The iron-sulfur cluster assembly protein targeted here, a bacterial protein possibly represented by just one domain, presented a chemically mixed site. Aliphatic and aromatic side chains lay among acidic and basic ones, spread over helices and their adjoining loops. A binder had to cover the nonpolar surface while accommodating the charges around it.

Target sequence: MVDRESLNEIEKQVFDRVITVRDPEFGQTIGSRGLIDEVRVEGDTAYVTYHLTVPFCPDVFALYIGGEIRKKALEVPGIEKAVVRVSGHIHAEALNQKLQEGGG

Starting design, a 91-residue minibinder: SLERFREVLDKLPPEERIFFRWFIRMVELMEEYGADPELIAEAIGTLMYIYRLFERGSPDREEVRRRIEEAQRRLEELFEEFLWRKFFGSR

In silico complex, binder last:
């Protein structure tokens, strides 16, 4: 879980936006579940790493969450690119290839 | 509406309820995000096909399970196509 107070100001803005993404299966926010593992900003690029409540949820739900995280990160002024990665999923390598292909 | 499918979840064996709930949720998300009507129609048709397989059963349980798995893969393909159009650009 990310310690929000350790983040710089733009990283806090990215974090505050991405934690509002909702889990498609249960409807709770990913912030309330502690699913964000890293938020880092370098230049105009946000880097966000997340995991899922269960490591075997359908790949398409993992992709949905990653897509929502990318969308939320890009809403932050000054962020032009988002690199989103999933950790801990049984198919993380394949999912991350797909997330990279989608531009994040 | 997809409410009729949620109402039948309790009629399914427990091991099939979680999968059917995931299938319903995929179609709900497609509707909420305004997927193309043709994608939604095909997804609903696939969902109806899966339901009929659960409801009617078959003397060959392995064959029914295989058909459900094939329909699941199709629904996931439709959902992934929706995701690419919505969040990642077209393929």
């Amino acid at each position: 879980m990310v310690d929000r107070e350790s983040l710089n100001e733009i990283e806090k803005q990215v974090f505050d936006r991405v934690i509002t993404v909702r889990d498609p299966e249960f409807g709770q926010t990913i912030g309330s579940r502690g699913l964000i593992d890293e938020v880092r900003v370098e230049g105009d690029t946000a880097y966000v790493t997340y995991h899922l409540t269960v490591p075997f949820c359908p790949d398409v739900f993992a992709l949905y969450i990653g897509g929502e995280i990318r969308k939320k990160a890009l809403e932050v002024p000054g962020i032009e690119k988002a690199v989103v990665r999933v950790s801990g999923h049984i198919h993380a390598e394949a999912l991350n290839q797909k997330l990279q292909e989608g531009g994040g | 509406s997809l409410e009729r499918f949620r109402e039948v979840l309790d009629k399914l064996p427990p091991e099939e309820r979680i999968f059917f709930r995931w299938f319903i949720r995929m179609v709900e998300l497609m509707e909420e995000y305004g997927a193309d009507p043709e994608l939604i129609a095909e997804a609903i048709g696939t969902l109806m096909y899966i339901y009929r397989l659960f409801e009617r059963g078959s003397p060959d349980r392995e064959e029914v399970r295989r058909r459900i798995e094939e329909a699941q893969r199709r629904l996931e393909e439709l959902f992934e196509e929706f995701l690419w159009r919505k969040f990642f650009g077209s393929r």

All structures and outcomes were derived from computation, and none was measured experimentally.

The starting design met the target with two helices. From helix 2, W22, R25, M26, L29 and Y33 lay across target residues P24, E25, P58, V60, F61, Y64 and E68. From helix 4, E76, F79, E80, L83, W84, F87 and F88 followed the target helix from V60 to K71 and reached the segment from K98 to G102. Each variant was built on the current lead, initially this design, and compared with it.

## Variant 1: M26→P/L29→G

The replacements M26→P/L29→G gave a large predicted loss. In the current lead, binder M26 rested against target P58, V60 and F61, and binder L29 against target Y64. The variant could not be placed on the target with confidence. Proline interrupts helical hydrogen bonding and glycine loosens a helix, so the pair probably weakened helix 2 as well as removing nonpolar surface. Their separate effects were not resolved.

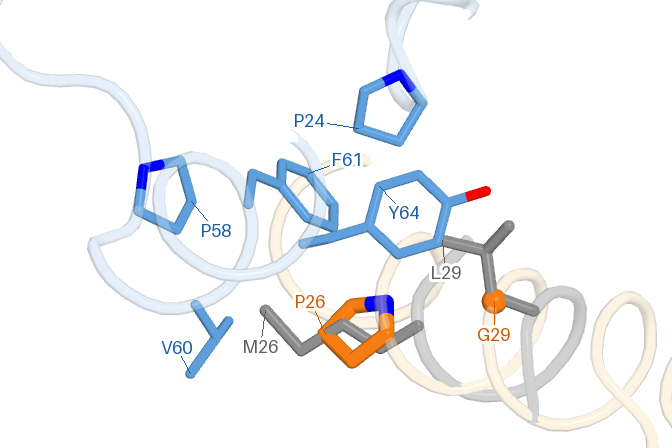
M26→P/L29→G laid onto the earlier design's pose near target P24, P58, V60, F61 and Y64, with old side chains in gray, new ones in orange and target residues in blue. The close-ups each come from a single predicted structure, whose polar contacts are dashed; the text goes by what most predictions agree on, which may be fewer bonds.

## Variant 2: M26→G

M26→G alone also produced a large predicted loss, again without a reliable bound model. Glycine has no side chain to take over the methionine's packing against target P58, V60 and F61. An unfilled space, a more flexible helix or both could have been responsible, and no proline was needed for a loss of this size.

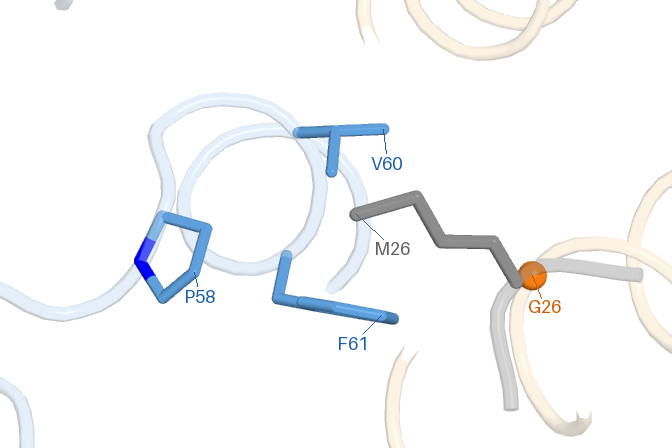
M26→G with target P58, V60 and F61.

## Variant 3: R25→S

With R25→S, the prediction was essentially unchanged. Binder R25 had hydrogen-bonded to the backbone of target P24 and lain against P24 and F61, whereas serine touched only F61. Elsewhere, binder W22 reached target V54, and binder E32 formed a salt bridge with target R22. These contacts may have offset those given up. The replacement was not carried forward.

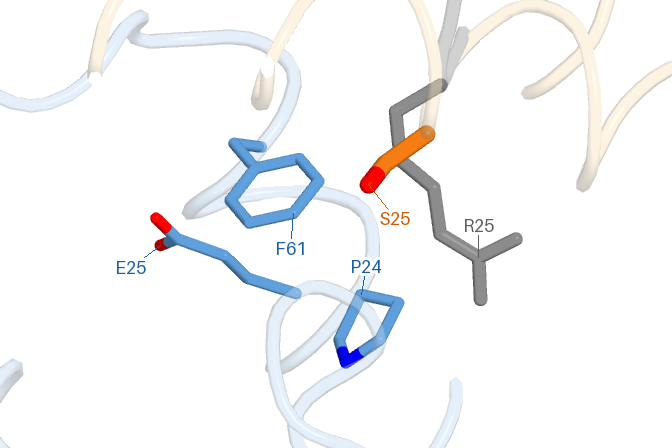
R25→S with target P24, E25 and F61.

## Variant 4: F79→Y

A large predicted loss followed F79→Y. The binder's phenylalanine had been nestled against target V60, F61 and Y64, and the tyrosine variant yielded no trustworthy pose. As the residues differ only by a hydroxyl, the likely cause was that this nonpolar setting offered the new group too little room or no hydrogen-bond partner.

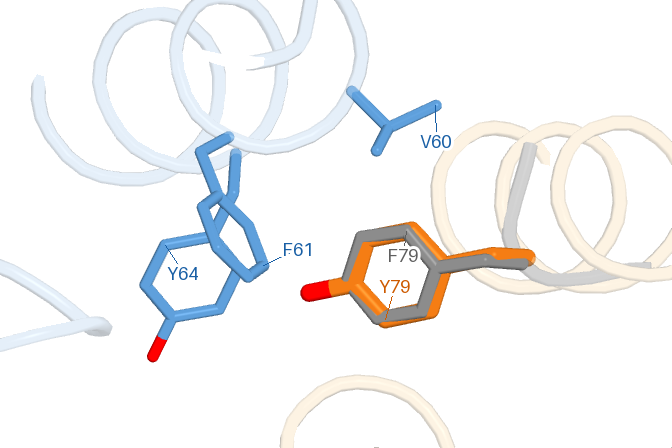
F79→Y with target V60, F61 and Y64.

## Variant 5: F79→Y/E80→L

The combination F79→Y/E80→L likewise came out as a large predicted loss, with no dependable placement on the target. Binder E80 had touched target L63 and formed a salt bridge with K98, which leucine cannot make. Since F79→Y had been enough for such a loss, the result showed only that leucine at position 80 did not rescue it.

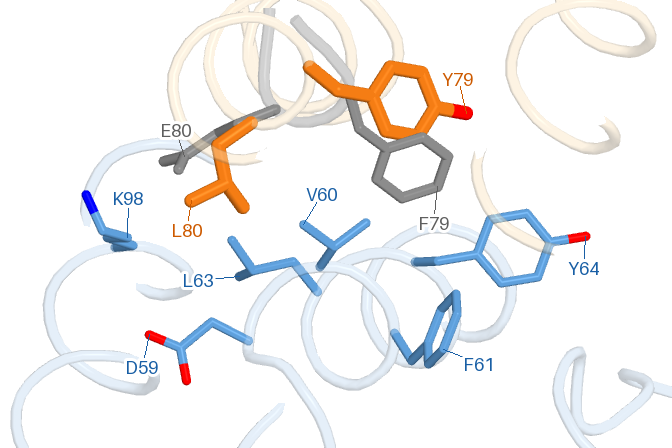
F79→Y/E80→L with target D59, V60, F61, L63, Y64 and K98.

## Variant 6: R25→H

R25→H resulted in a predicted loss. The bound arrangement was uncertain, so no new contacts could be assigned. Loss of the arginine's hydrogen bond to target P24 was an insufficient explanation, because serine had given it up without penalty. The rigid imidazole ring may have fitted less easily beside target P24 and F61 than a small or flexible side chain.

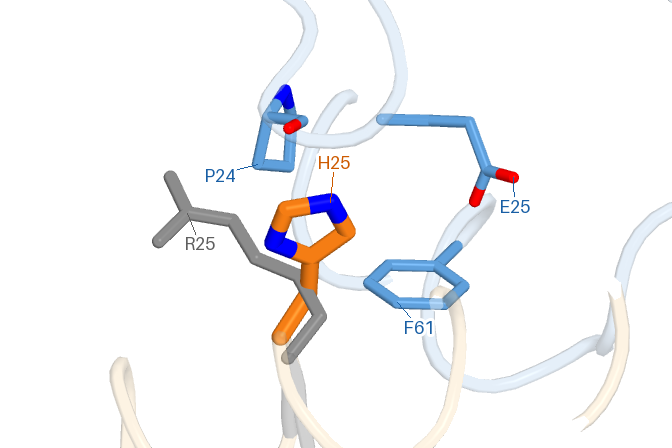
R25→H with target P24, E25 and F61.

## Variant 7: I18→L/M26→R

For I18→L/M26→R, the predicted loss was large, and no convincing complex emerged. Binder I18 had only grazed target E25, while M26 sat against the nonpolar P58, V60 and F61. Introducing a charge on that surface was the more plausible cause, although neither replacement was tested alone.

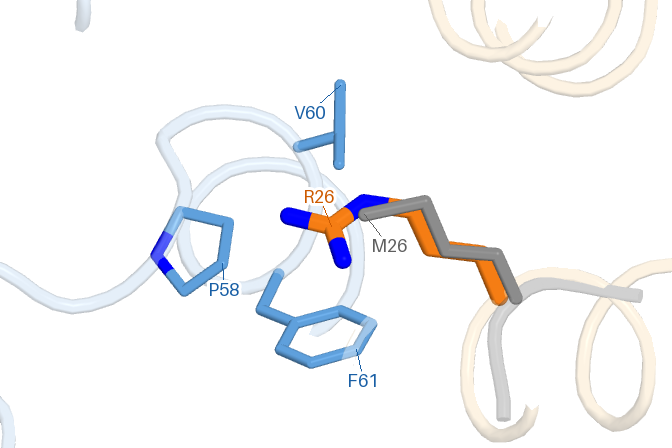
M26→R laid onto the earlier design's pose, with target P58, V60 and F61.

## Variant 8: F19→Q/W84→E

F19→Q/W84→E brought neither a predicted gain nor a loss. Binder position 19 made no persistent target contact as either residue. Binder W84 had leaned on target E101 and G102, and glutamate kept no steady contact in its place. The tryptophan's packing therefore appeared to contribute little in this design. The current lead was retained.

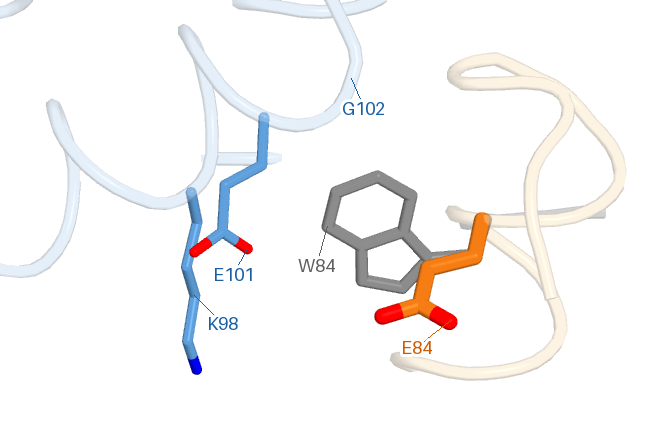
W84→E with target K98, E101 and G102.

## Variant 9: E80→I

E80→I gave a large predicted gain and became the current lead. Glutamate had touched target L63 and paired with K98. Isoleucine gave up the salt bridge and settled against target D59, V60 and L63. A branched hydrocarbon presumably suited the valine and leucine better, and the replacement also removed a negative charge from the vicinity of D59.

The surrounding interface adjusted. Binder W22 reached target V54, binder L29 met target F61, and binder E76 hydrogen-bonded to the backbone of target D59. Meanwhile, binder M26, F79 and L83 lost their contacts with target P58, Y64 and V60, respectively. The benefit may thus have included a better seating of both helices.

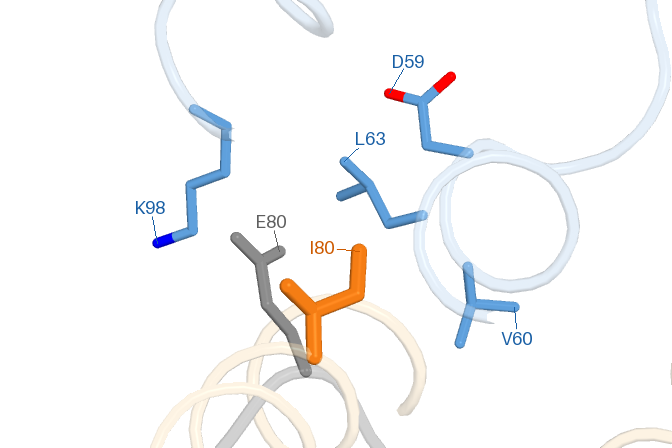
E80→I with target D59, V60, L63 and K98.

## Variant 10: W84→M/F87→Y

A further predicted gain came from W84→M/F87→Y, and both replacements were carried forward with I80. In the preceding lead, binder W84 had contacted target L63, K98 and L99 and hydrogen-bonded to the K98 backbone. Methionine kept only the L63 contact. Binder Y87 preserved the phenylalanine's packing on target Y64, G67 and E68, and added a hydrogen bond to E68 and a backbone hydrogen bond with R70.

Binder I80 also reached target K98 and binder F88 met target L99, while binder W22 left target V54. A tyrosine hydroxyl plausibly suited this polar edge of the site, and the slimmer methionine may have made room for its neighbors. The gain could not be assigned to either replacement individually.

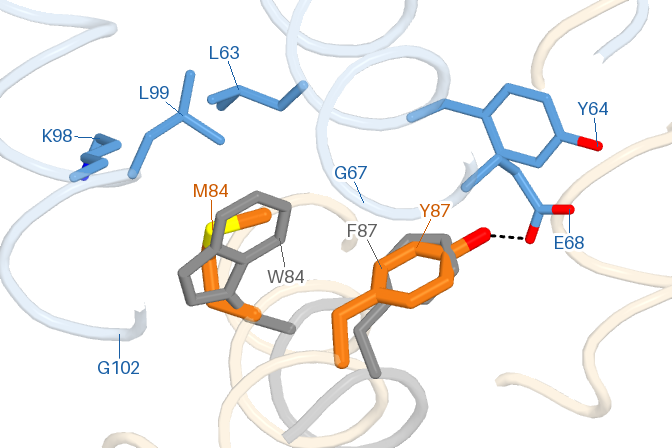
W84→M/F87→Y with target L63, Y64, G67, E68, K98, L99 and G102.

## Variant 11: W22→H

Introducing W22→H led to a large predicted loss. In the current lead, binder W22 hydrogen-bonded to target E25 and spread across E25, F56, C57, P58 and F61. Histidine kept the hydrogen bond and still touched E25 and F61, but no longer reached the F56–P58 loop. The hydrogen bonds from binder Y33 to target E68 and from binder E76 to target D59 also disappeared. The breadth of the indole ring apparently mattered beyond its ability to donate a hydrogen bond.

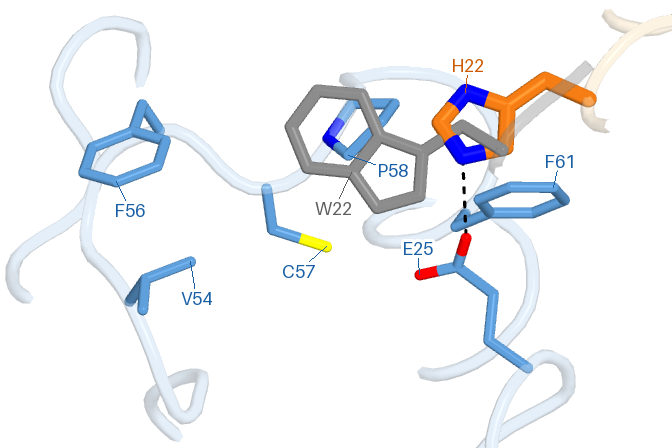
W22→H with target E25, V54, F56, C57, P58 and F61.

## Variant 12: I80→E

The reversal I80→E caused a large predicted loss. Glutamate restored the salt bridge with target K98 and still touched L63, but the isoleucine's contacts with D59 and V60 were gone. Binder W22 and L29 also parted from target F56 and F61, respectively. Together with variant 9, this suggested that nonpolar packing was worth more here than the ion pair.

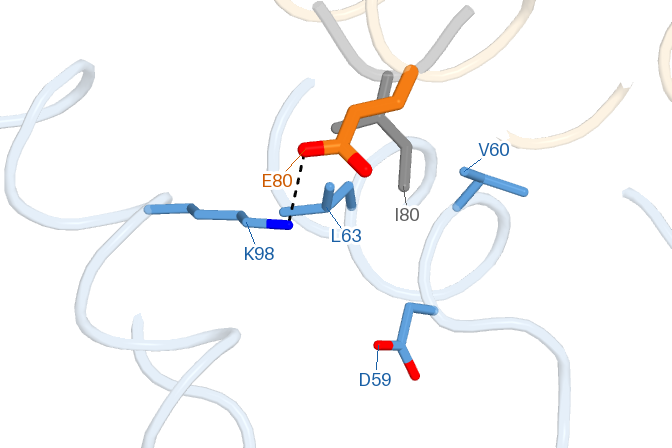
I80→E with target D59, V60, L63 and K98.

## Variant 13: L83→V

L83→V, though chemically conservative, produced a large predicted loss. Binder L83 had only brushed target V60 and Y64, and valine actually packed against L63 and Y64, so the local contacts did not explain the result. Farther away, binder W22 lost target F56 and C57, and binder L29 lost target F61. The shorter, β-branched side chain, which is less favorable in helices, may have altered how the binder sat on the site.

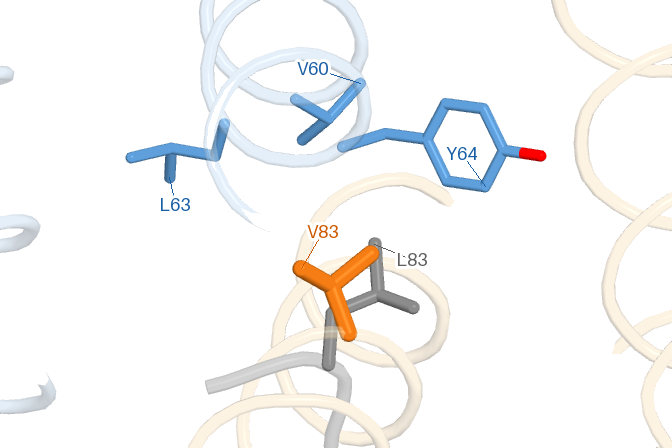
L83→V with target V60, L63 and Y64.

## Variant 14: I80→F/F88→K

With I80→F/F88→K, there was a large predicted loss. Phenylalanine at binder position 80 retained target V60 and L63 but not D59 or K98. Binder F88 had covered target R70, L99 and G102, where lysine found no lasting contact. The binder shifted, and its Y33 lost both target Y64 and E68, although its R21 gained a salt bridge with target E25. Extra bulk at position 80, a positive charge near target R70, or the missing ring at position 88 could each have contributed.

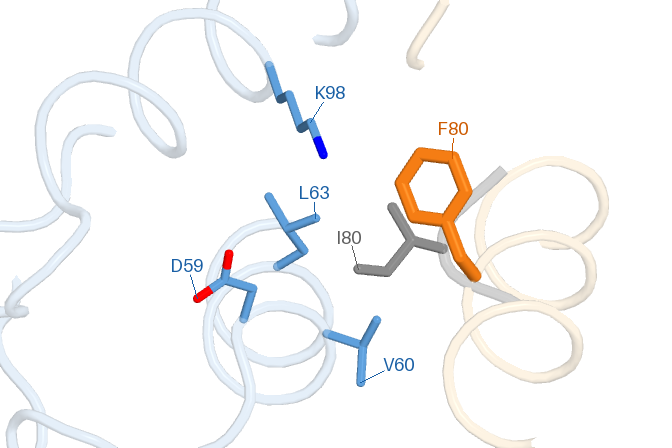
I80→F with target D59, V60, L63 and K98.

## Variant 15: R25→I

The single replacement R25→I incurred a large predicted loss. Isoleucine lay against target P24, E25 and F61 but lacked the arginine's hydrogen bond to the P24 backbone. Binder W22 lost target F56 and C57, and binder L29 lost target F61. Serine had been tolerated in the starting design without that hydrogen bond, so stiff bulk near the backbone seemed a likelier cause, as with histidine.

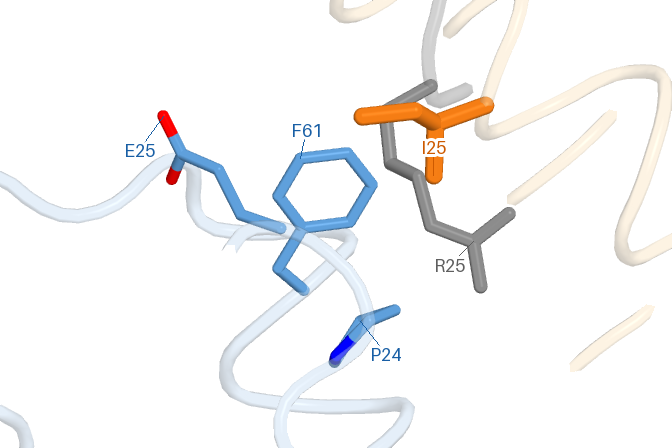
R25→I with target P24, E25 and F61.

## Variant 16: Q72→M/L83→V

Q72→M/L83→V registered a large predicted loss. Binder Q72 had been at the fringe of target P58 and V60, and methionine made firmer contact with P58. Binder V83 touched target L63. However, binder E76 lost its packing and hydrogen bond with target V60 and lay near the like charge of D59. L83→V had been similarly costly alone, so methionine evidently did not compensate, and its own effect remained unclear.

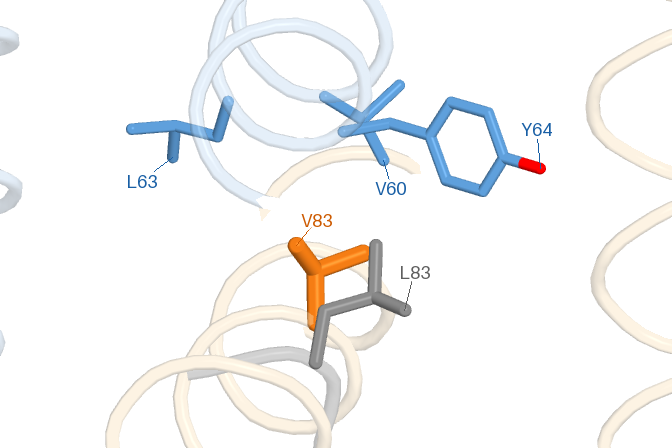
L83→V with target V60, L63 and Y64.

## Variant 17: M26→D

The outcome of M26→D was a large predicted loss, with no credible bound pose. In the current lead, binder M26 packed only against target V60, yet the position remained sensitive. Aspartate put a short, charged group at a nonpolar surface and is also a poor helix former. All the variants at this position were consistent with a need for an uncharged, helix-compatible side chain.

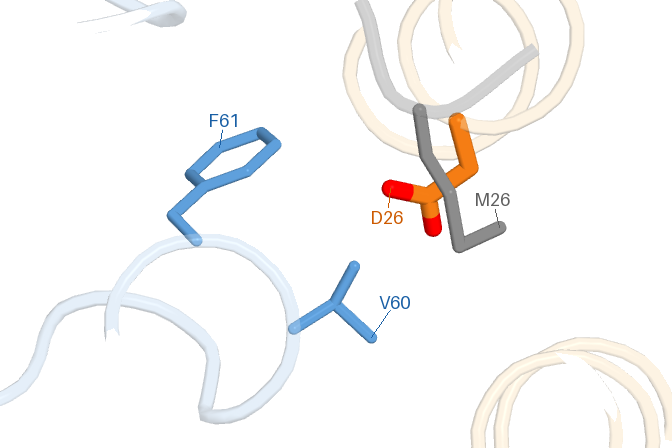
M26→D with target V60 and F61.

## Variant 18: R25→I/I80→E

Combining R25→I/I80→E gave a predicted loss, though a smaller one than either replacement alone. Binder I25 touched target P24 and F61 without the hydrogen bond, and binder E80 exchanged packing on target D59 and V60 for the K98 salt bridge. Binder W22 again left target F56 and C57. A new hydrogen bond from binder R21 to the backbone of target E25 may have helped, but the contacts did not clearly account for the milder result.

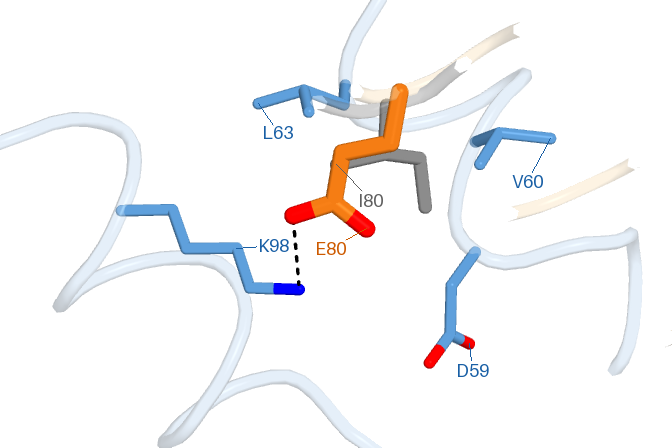
I80→E with target D59, V60, L63 and K98.

## Variant 19: L83→V/S90→V

L83→V/S90→V showed a large predicted loss. Binder V83 again packed on target L63 and Y64. Position 90, in a binder loop, went from no stable contact to a glancing one with target E101 and G102. As with L83→V alone, binder W22 lost target F56 and C57 and binder L29 lost target F61, suggesting that the peripheral valine did little to alter that effect.

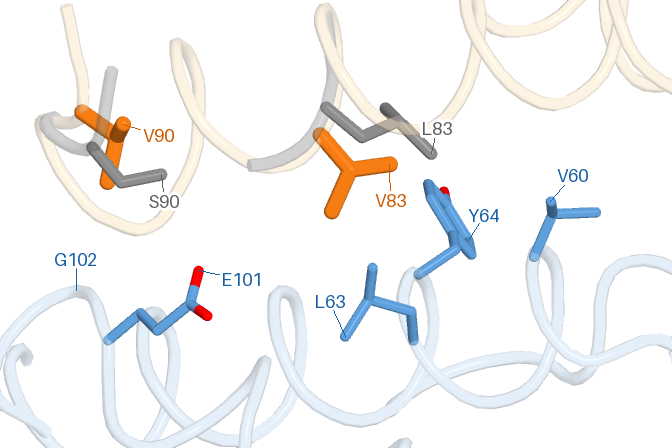
L83→V/S90→V with target V60, L63, Y64, E101 and G102.

## The final design

The best design overall was variant 10, which differed from the start by E80→I/W84→M/F87→Y. It represented a large predicted gain over the starting design, and its interface was modelled with confidence.

Final sequence: SLERFREVLDKLPPEERIFFRWFIRMVELMEEYGADPELIAEAIGTLMYIYRLFERGSPDREEVRRRIEEAQRRLEELFIEFLMRKYFGSR

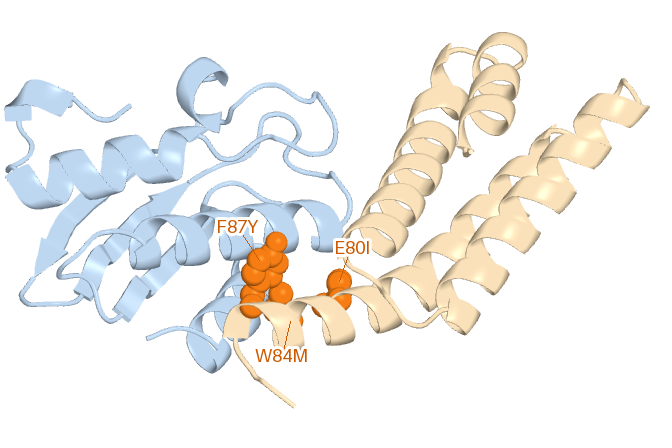
The whole final complex, with the target in pale blue, the binder in pale orange and the side chains that differ from the start as orange spheres.

## What the target wants from a binder

The predictions favored close nonpolar coverage of target V60, F61, L63 and Y64. On binder helix 4, this meant isoleucine at position 80, even at the expense of a salt bridge with target K98, together with phenylalanine at 79 and leucine at 83. On helix 2, it meant methionine at 26 and a broad tryptophan ring at 22, spanning target E25, the F56–P58 loop and F61. Binder L29 and F88 added packing, but were changed only alongside other residues.

Polar groups were accommodated around the edge, where they had partners. Binder Y33 and Y87 hydrogen-bonded to target E68, and binder R25 and E76 to the target backbone. Y87 was favored together with M84, while position 25 accepted serine in the starting design.

The predictions argued against glycine, proline or charge at binder position 26, a hydroxyl at 79, glutamate at 80, valine at 83, and histidine at 22. Histidine and isoleucine were also disfavored at 25. Added nonpolar contact was not sufficient in itself, since variants that gained it locally often lost the fit of binder W22 and L29 against the target.